# An antibody Fv against ENY2: reading the interface

The starting design is an antibody Fv whose heavy and light loops sit against a helical surface of ENY2, a transcription and mRNA export factor from flowering plants.

Target: MSHSHKLVIKRSSMSRPPPPPPTTNKDQQHQNPSLQEINIKLIQSGEKERLKELLRERLLECGWIDEMKALCRAFTRKKGRNNVTVDDLVHVISPKGRASVPNSVKAELLQRIRAFLASTAD

Starting design: VH: QVQLQQSGPEDVKPGASVKISCKASGYISDYVSPLWNWVKQSPGKGLEWLAHITTFGLEKYNPSLKSRATLTVDKSSSTVYLELRSLTSEDSSVYYCARYEIISSYSIEHYWGQGTTVTVSS VL: DIVMTQTPSSLPVSLGDQASISCRSSQSLFVPFFGNDLEWYLQKPGQSPKLLIYKASNRFSGVPDRFSGSGSGTDFTLKISRVEAEDLGIYYCFQRLYRPHTFGAGTKLELK

Predicted complex (target, then binder):
């Protein structure tokens, strides 16, 4: 699973049309003008889908799926099986999932983004 | 093409340690995301996954190693090392390295070393 | 540990035969968005293993189209439509979803 970028493209094809460009006033988007430009470059080049595929592969390799299953089981045991909804799990597990991504994975993704931006700055 | 070259055979006594190297040569892109694997094959037996590591330090080990193994990566030389400690006759095997890469075109590459024979004799 | 059960353990063939090798995992290898995390490897005599199939059905680069993988969940099959001499060796299935990652015991494809 997750060894092929081709398959992940289909799964991560939650590609929606990019949001409309923000309505520009002089300082409304200053925290994001370069971030918005970076995101557009990643989307248009296909690099964002490749980064998602790398993330999926690294989450598999680091045991993130096993950890999330364990968190779900622990939460279900604590609340009782009949008292747990999907929304409960999503609400509780999502922040823990984001927090449990190893720093080494974040560093690898960041380096890939930096290398991509350097290659396109010319 | 990338080629993986492993260090030569080892003849050792029980209780000793060995350190096997696996060096990647050939064209290696700055854009690669390598995952290095080690796999054991005992005479007349099948394959056993031992461990994997990324250049960003994401590492996992098979519990069957009983904490007797350490992987290290030298990124500057594209070399990974497997150190096995407290060897017994059960460790007599061929040890393979393999390298999995996610490349920039949404494809994968997968390479194997030639194997390193370790013989533990009493 | 996830047990990967391969059948048969030995498969005698004549060149040109169709060959079929089964691999069953003790737990499902399907994860939404990750797919079926099953690989097939061939180890020819005196050589290192080589990847043939990843994610259950995708042929690795350079693998002839006479090889095909199929199946989902717990039951997987590797087929060779017309066996050639270079196909002889030991075939392994491998799962990477659960740790430790585990191989099947192997299926030796050999001449009758």
């Amino acid at each position: 699973m997750s060894h092929s970028h081709k398959l992940v493209i289909k799964r991560s094809s939650m590609s929606r049309p990019p949001p409309p460009p923000p309505t520009t006033n002089k300082d409304q988007q200053h925290q994001n003008p370069s971030l918005q430009e970076i995101n557009i470059k990643l989307i248009q080049s296909g690099e964002k889908e490749r980064l998602k595929e790398l993330l999926r592969e690294r989450l598999l390799e680091c045991g993130w799926i096993d950890e999330m299953k364990a968190l779900c089981r622990a939460f279900t045991r604590k609340k009782g099986r009949n008292n747990v909804t999907v929304d409960d799990l999503v609400h509780v597990i999502s922040p823990k999932g984001r927090a449990s991504v190893p720093n080494s994975v974040k560093a690898e993704l960041l380096q890939r983004i930096r290398a991509f931006l350097a290659s396109t700055a010319d | 093409q990338v080629q993986l070259q492993q260090s030569g055979p080892e003849d050792v006594k029980p209780g000793a340690s060995v350190k096997i190297s696996c060096k990647a040569s050939g064209y290696i892109s700055d854009y690669v995301s390598p995952l290095w694997n080690w796999v054991k094959q005992s005479p007349g037996k099948g394959l056993e996954w031992l461990a994997h590591i990324t250049t960003f330090g994401l590492e996992k080990y098979n519990p069957s190693l009983k904490s007797r193994a350490t992987l290290t990566v030298d990124k500057s030389s594209s070399t990974v090392y497997l150190e096995l400690r407290s060897l017994t006759s059960e460790d007599s095997s061929v040890y393979y390295c393999a390298r999995y890469e996610i490349i920039s075109s949404y494809s994968i590459e997968h390479y194997w070393g030639q194997g390193t024979t370790v013989t533990v004799s009493s | 540990d996830i047990v990967m059960t391969q059948t048969p353990s030995s498969l005698p063939v004549s060149l040109g035969d169709q060959a079929s090798i089964s691999c069953r995992s003790s737990q499902s290898l399907f994860v939404p968005f990750f797919g079926n995390d099953l690989e097939w490897y061939l180890q020819k005599p005196g050589q290192s293993p080589k990847l043939l199939i990843y994610k259950a059905s995708n042929r690795f680069s350079g693998v002839p189209d006479r090889f095909s993988g199929s199946g989902s969940g717990t039951d997987f099959t590797l087929k060779i439509s017309r066996v050639e001499a270079e196909d002889l060796g030991i075939y392994y299935c491998f799962q990477r979803l659960y740790r430790p990652h585990t191989f099947g015991a192997g299926t030796k494809l050999e001449l009758k």

Numbering is sequential along each chain. Binder residues are marked heavy or light; all others belong to ENY2. Every structure and outcome here is computed, and none has been confirmed by experiment.

Light Lys55 forms a salt bridge with Glu53, and light Arg96 pairs with Glu57 and Glu61. Light Phe34 rests against Arg56, Leu60 and Ile65. Heavy Ser33 hydrogen-bonds to Arg58 and Arg112, while heavy His52 bonds to the backbone of Glu61.

Each candidate is compared with the running best, initially the starting design. Its mutations carry forward only if it takes that place.

## Aromatic and charged loop positions

Q: What do heavy Phe56Arg/Tyr100Ser and light Asp37Trp do together?

A: The candidate is predicted to bind much more weakly. Beforehand, heavy Phe56 lies against Ser104, Ala107, Glu108 and Gln111, heavy Tyr100 meets Glu57, and light Asp37 grazes Leu60. Losing two contacting rings may be costly, but no reliable pose emerges, and no single mutation can be blamed.

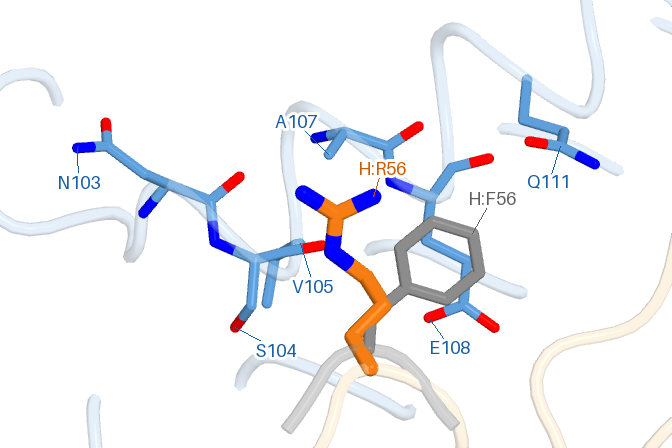
Heavy Phe56Arg is overlaid on the earlier pose near Ala107, Glu108 and Gln111, with the old side chain gray, the new orange and target residues blue. Each close-up shows one of several predicted models, with close polar atoms joined by dashes; the description keeps to bonds found in a majority of the models.

Q: How does heavy Tyr106Trp fare?

A: It is predicted to bind more weakly. The tyrosine has no lasting target contact and the candidate's placement is uncertain, so contacts do not explain the loss.

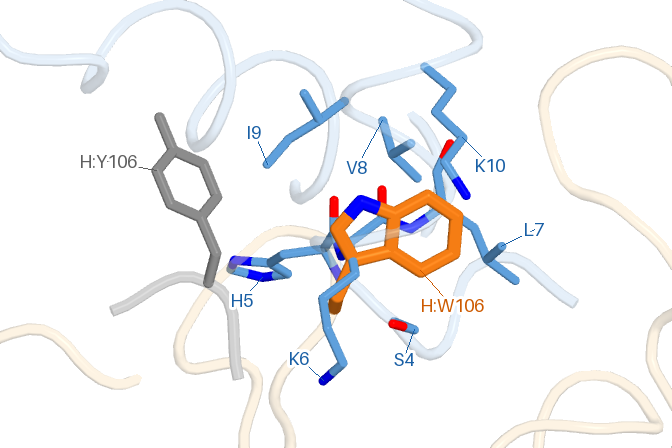
Heavy Tyr106Trp is overlaid on the earlier pose near Ser4 through Lys10.

Q: What follows from heavy Tyr31Pro/Tyr106Leu with light Phe34His?

A: Much weaker binding is predicted, with no dependable pose. Heavy Tyr31 originally touches Ala115 and Phe116, and proline may distort its loop. At light 34, a smaller, more polar histidine may cover Leu60 and Ile65 poorly. These effects cannot be separated.

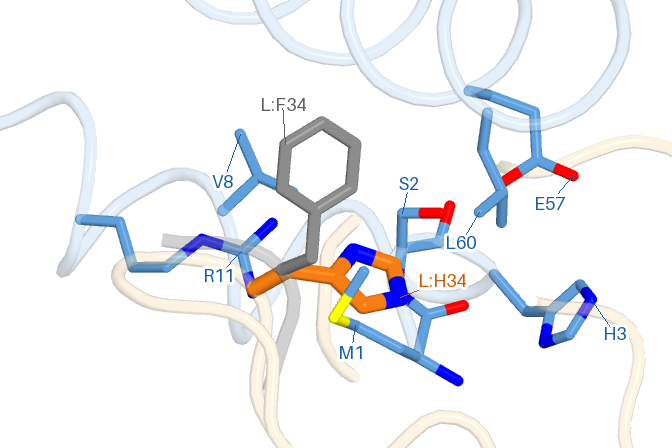
Light Phe34His is overlaid on the earlier pose near Arg11, Glu57 and Leu60.

Q: What is the effect of light Lys55Tyr?

A: This Fv is predicted to bind much more weakly. Its position is unresolved, but neutral tyrosine cannot replace the lysine's salt bridge to Glu53, which suggests that the charge pair matters.

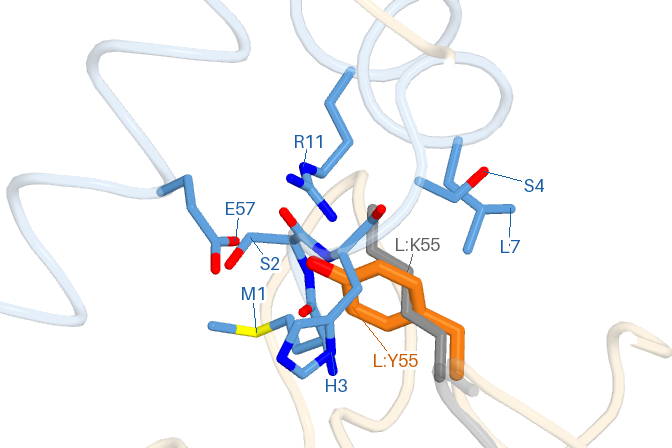
Light Lys55Tyr is overlaid on the earlier pose near Leu7, Arg11 and Glu57.

Q: How about heavy Val32His with light Phe34Tyr/Leu97Tyr?

A: Predicted binding weakens sharply. In the running best, heavy Val32 only brushes Arg112, and light Leu97 skims Leu60 and Ile65, which light Phe34 contacts more fully. Larger, more polar groups may crowd that nonpolar patch, though no trustworthy pose confirms this.

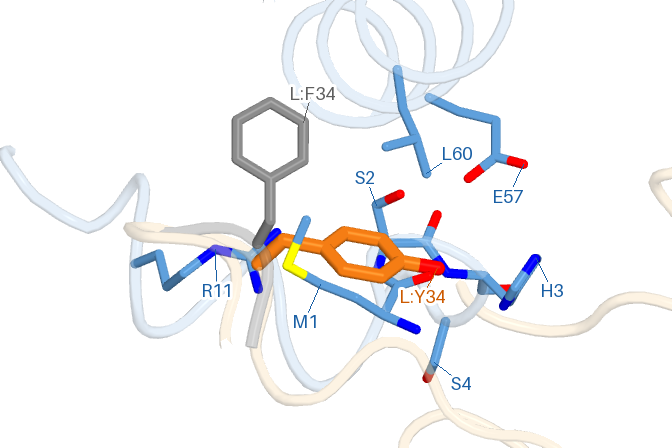
Light Phe34Tyr is overlaid on the earlier pose near Arg11, Glu57 and Leu60.

Q: What does light Phe33Leu do?

A: Predicted binding is about the same, so the starting design stays. The ring's glancing contact with Arg56 disappears and leucine finds no steady partner, suggesting that this contact contributes little here.

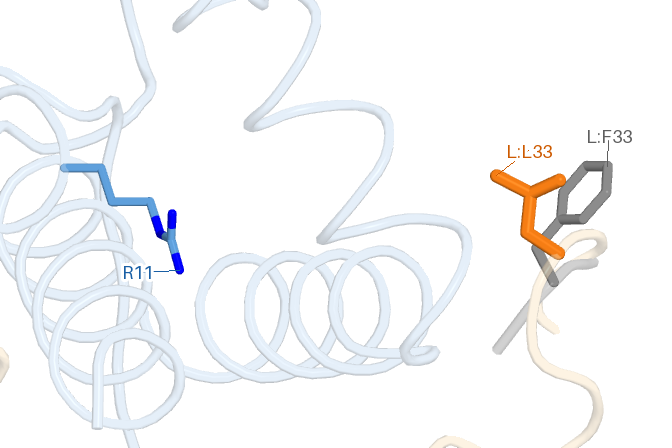
Light Phe33Leu is shown with Arg11.

Q: What happens with light Phe34Arg?

A: The candidate is predicted to bind more weakly and cannot be placed reliably. Phenylalanine suits nonpolar Leu60 and Ile65, whereas arginine probably matches them poorly and may repel Arg56.

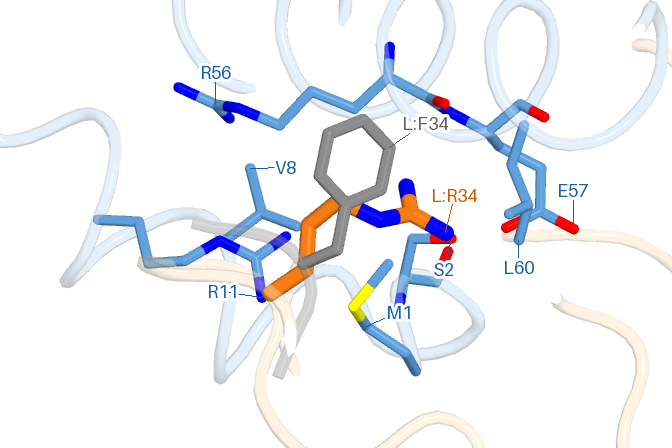
Light Phe34Arg is overlaid on the earlier pose near Arg56, Glu57 and Leu60.

## Around Glu53, Glu57 and Glu61

Q: How does heavy Leu35Thr fare?

A: It is predicted to bind more tightly and becomes the running best. Leucine simply leans on Glu61. Threonine keeps that contact and hydrogen-bonds to both Arg58 and Glu61; a hydroxyl can donate and accept, which plausibly suits this charged pair.

The pose also shifts. Heavy Ile103 gains a backbone hydrogen bond to Arg50, light Gln27 bonds to Lys69, and light Tyr98 meets Ile65. Meanwhile heavy Tyr31 leaves Phe116, heavy Phe56 leaves Ser104, and light Arg96 loses its bridge to Glu61.

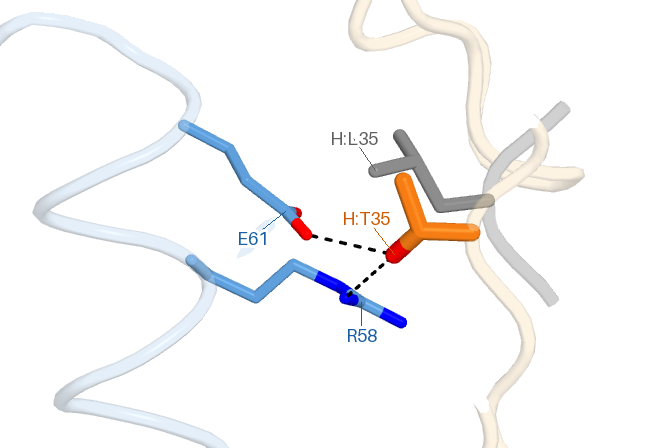
Heavy Leu35Thr is shown with Arg58 and Glu61.

Q: What do heavy Ile103Leu/Ile108Arg and light Arg99Met do together?

A: Much tighter binding is predicted, and all three join heavy Leu35Thr in the running best. Heavy Ile108 has no steady partner, but arginine there forms salt bridges with Glu53 and Glu57, despite the like charge of nearby Arg56. Heavy Leu103 loses the backbone bond to Arg50 and only grazes it.

Light Met99 gives up the arginine's Gly63 contact and Asp66 salt bridge, keeps a backbone bond to Asp66, and settles against Glu61. Light Arg96 regains Glu61, while heavy Tyr100 leaves Glu57 and heavy Ile102 leaves Leu54. The new charge pairs are a plausible cause, but this candidate isolates no mutation.

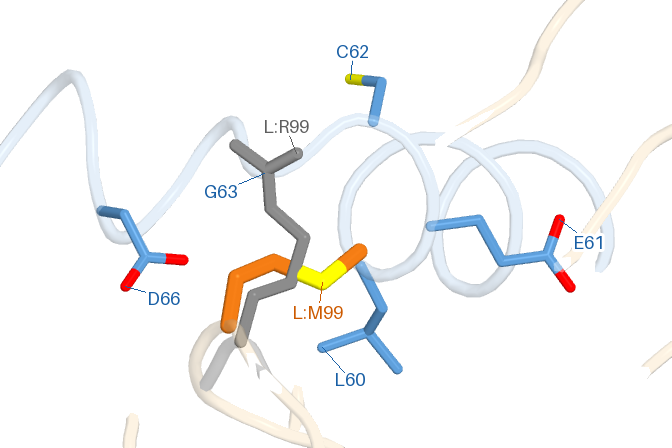
Light Arg99Met is shown with Glu61, Gly63 and Asp66.

## Across the heavy loops

Q: What is the effect of heavy Tyr31Asn?

A: Predicted binding is essentially unchanged, and the mutation is not kept. Asparagine preserves the backbone hydrogen bond to Arg112 and adds one to Arg50. Heavy Val32, Tyr100 and Ile102 also gain contacts, so extra contacts alone do not guarantee a gain.

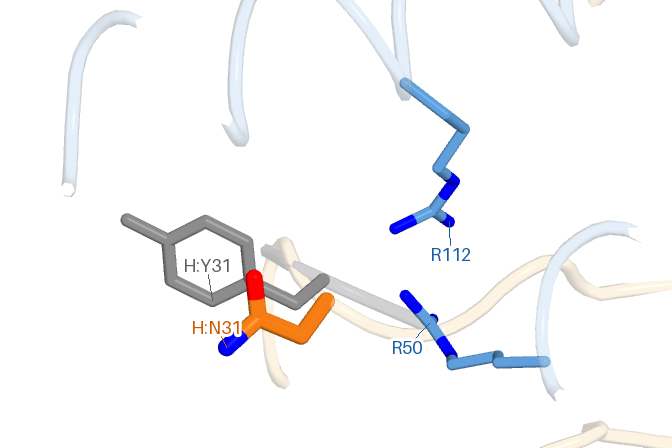
Heavy Tyr31Asn is shown with Arg50 and Arg112, the old binder overlaid on the new pose.

Q: How about heavy Leu103Phe?

A: This candidate is predicted to bind much more weakly. Leucine scarcely reaches Arg50, so lost contacts explain little. The bulkier ring may crowd the interface or disturb the loop, but there is no reliable pose to check.

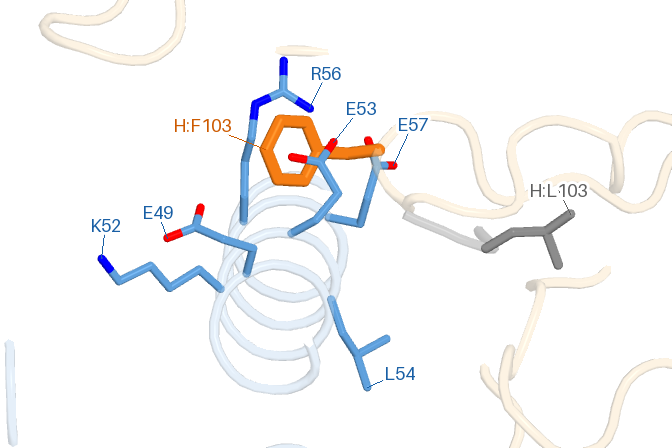
Heavy Leu103Phe is overlaid on the earlier pose near Glu53, Leu54 and Glu57.

Q: What follows from heavy Phe56Tyr/Ile102Val/Arg108Val?

A: The prediction is much weaker binding, with an uncertain pose. In the running best, heavy Phe56 covers Ala107, Glu108 and Gln111, while heavy Ile102 and heavy Arg108 both engage Glu53 and Glu57. Valine cannot make the arginine's salt bridges, though the other mutations may also contribute.

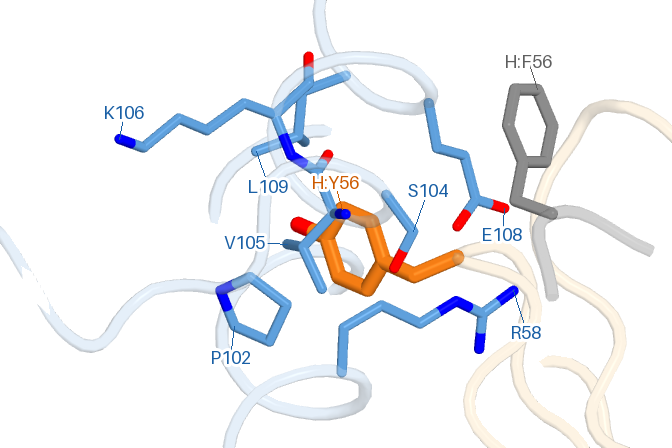
Heavy Phe56Tyr is overlaid on the earlier pose near Ser104, Val105 and Glu108.

Q: What does heavy Tyr31Phe do?

A: Predicted binding falls steeply, and no convincing pose is found. The tyrosine bonds to Arg112 through its backbone, which does not explain why removing a hydroxyl matters. Since asparagine is tolerated, this position may prefer a polar side chain.

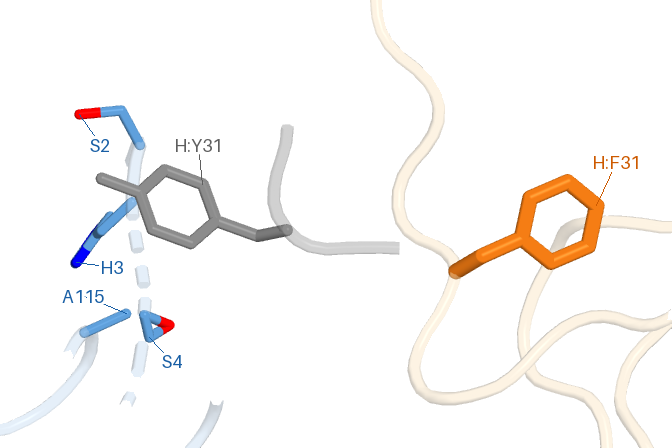
Heavy Tyr31Phe is overlaid on the earlier pose near His3 and Ala115.

Q: What happens with heavy Tyr31Glu/Thr54Ser/Arg108Gly?

A: The Fv is predicted to bind much more weakly, in a different pose. Heavy Glu31 exchanges the Arg112 bond for faint contact with Asn103 and Ser104. Heavy Ser54 loses Arg58, and heavy Gly108 loses both salt bridges. Any of these losses could help displace the binder.

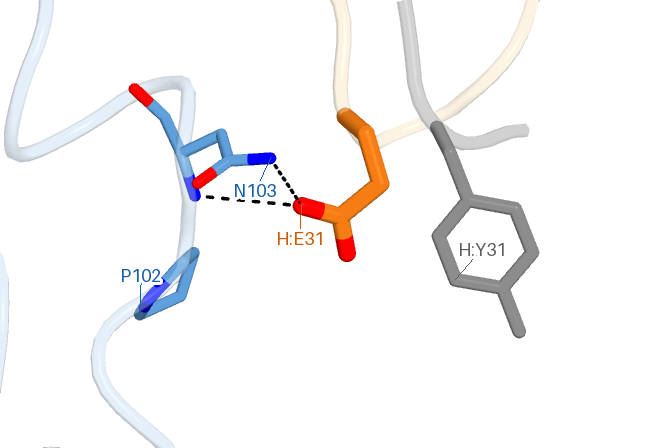
Heavy Tyr31Glu is shown with Pro102 and Asn103, the old binder overlaid on the new pose.

## Around Arg56

Q: How does light Phe34Tyr fare alone?

A: It is predicted to bind much more weakly. In the running best, phenylalanine nestles among Arg56, Leu59, Leu60, Trp64 and Ile65, with a backbone bond to Arg56. Tyrosine still touches Arg56 and Leu60 and hydrogen-bonds to Glu57, but loses the rest. Its hydroxyl probably disfavors burial in this largely nonpolar site. Gains elsewhere, including a bond from heavy Ser33 to Glu108, do not compensate.

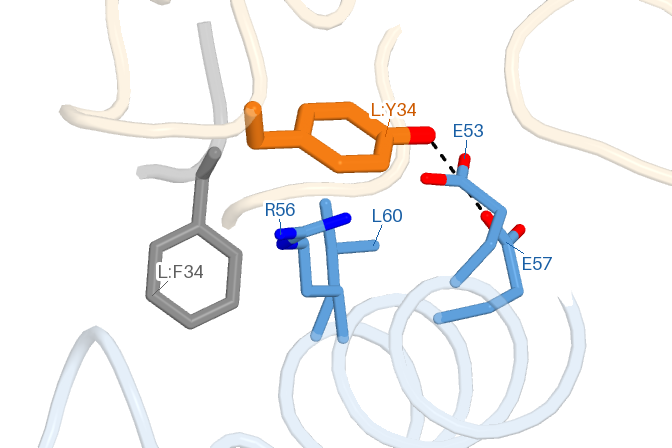
Light Phe34Tyr is shown with Arg56, Glu57 and Leu60, the old binder overlaid on the new pose.

Q: What is the effect of heavy Arg108Ile?

A: Much weaker binding is predicted, without a dependable pose. Restoring isoleucine removes the charge that pairs with Glu53 and Glu57. This lone reversal supports a major role for the arginine, though it leaves the contributions of heavy Leu103 and light Met99 unresolved.

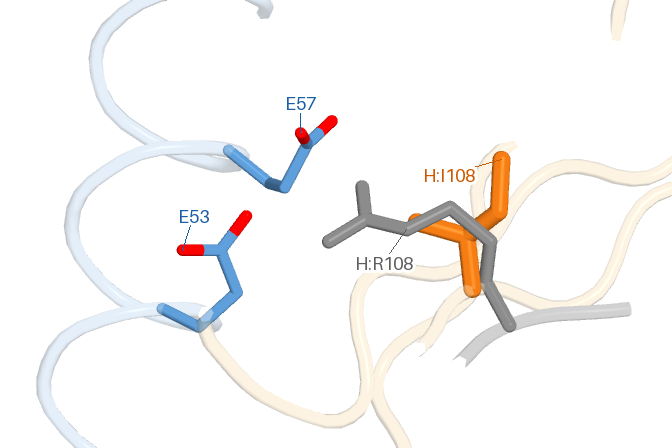
Heavy Arg108Ile is overlaid on the earlier pose near Glu53 and Glu57.

## The whole interface

The overall best carries heavy Leu35Thr/Ile103Leu/Ile108Arg and light Arg99Met. It is predicted to bind much more tightly than the starting design, with moderate confidence in the modelled interface.

Final design: VH: QVQLQQSGPEDVKPGASVKISCKASGYISDYVSPTWNWVKQSPGKGLEWLAHITTFGLEKYNPSLKSRATLTVDKSSSTVYLELRSLTSEDSSVYYCARYEILSSYSREHYWGQGTTVTVSS VL: DIVMTQTPSSLPVSLGDQASISCRSSQSLFVPFFGNDLEWYLQKPGQSPKLLIYKASNRFSGVPDRFSGSGSGTDFTLKISRVEAEDLGIYYCFQRLYMPHTFGAGTKLELK

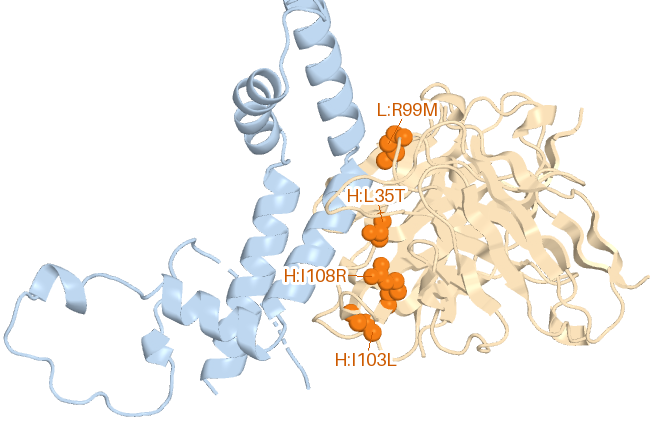
The final complex shows ENY2 in pale blue and the binder in pale orange, with side chains that differ from the start as orange spheres.

The predictions favor positive side chains facing Glu53, Glu57 and Glu61, supplied by heavy Arg108, light Lys55 and the untested light Arg96. They also favor a nonpolar phenylalanine at light 34, beside Leu60 and Ile65, and a small hydrogen-bonding threonine at heavy 35, beside Arg58 and Glu61. Heavy 31 accepts tyrosine or asparagine, both polar and uncharged.

They disfavor removing the charge at heavy 108 or light 55, adding polarity at light 34, placing phenylalanine at heavy 31 or 103, and enlarging heavy 106 to tryptophan.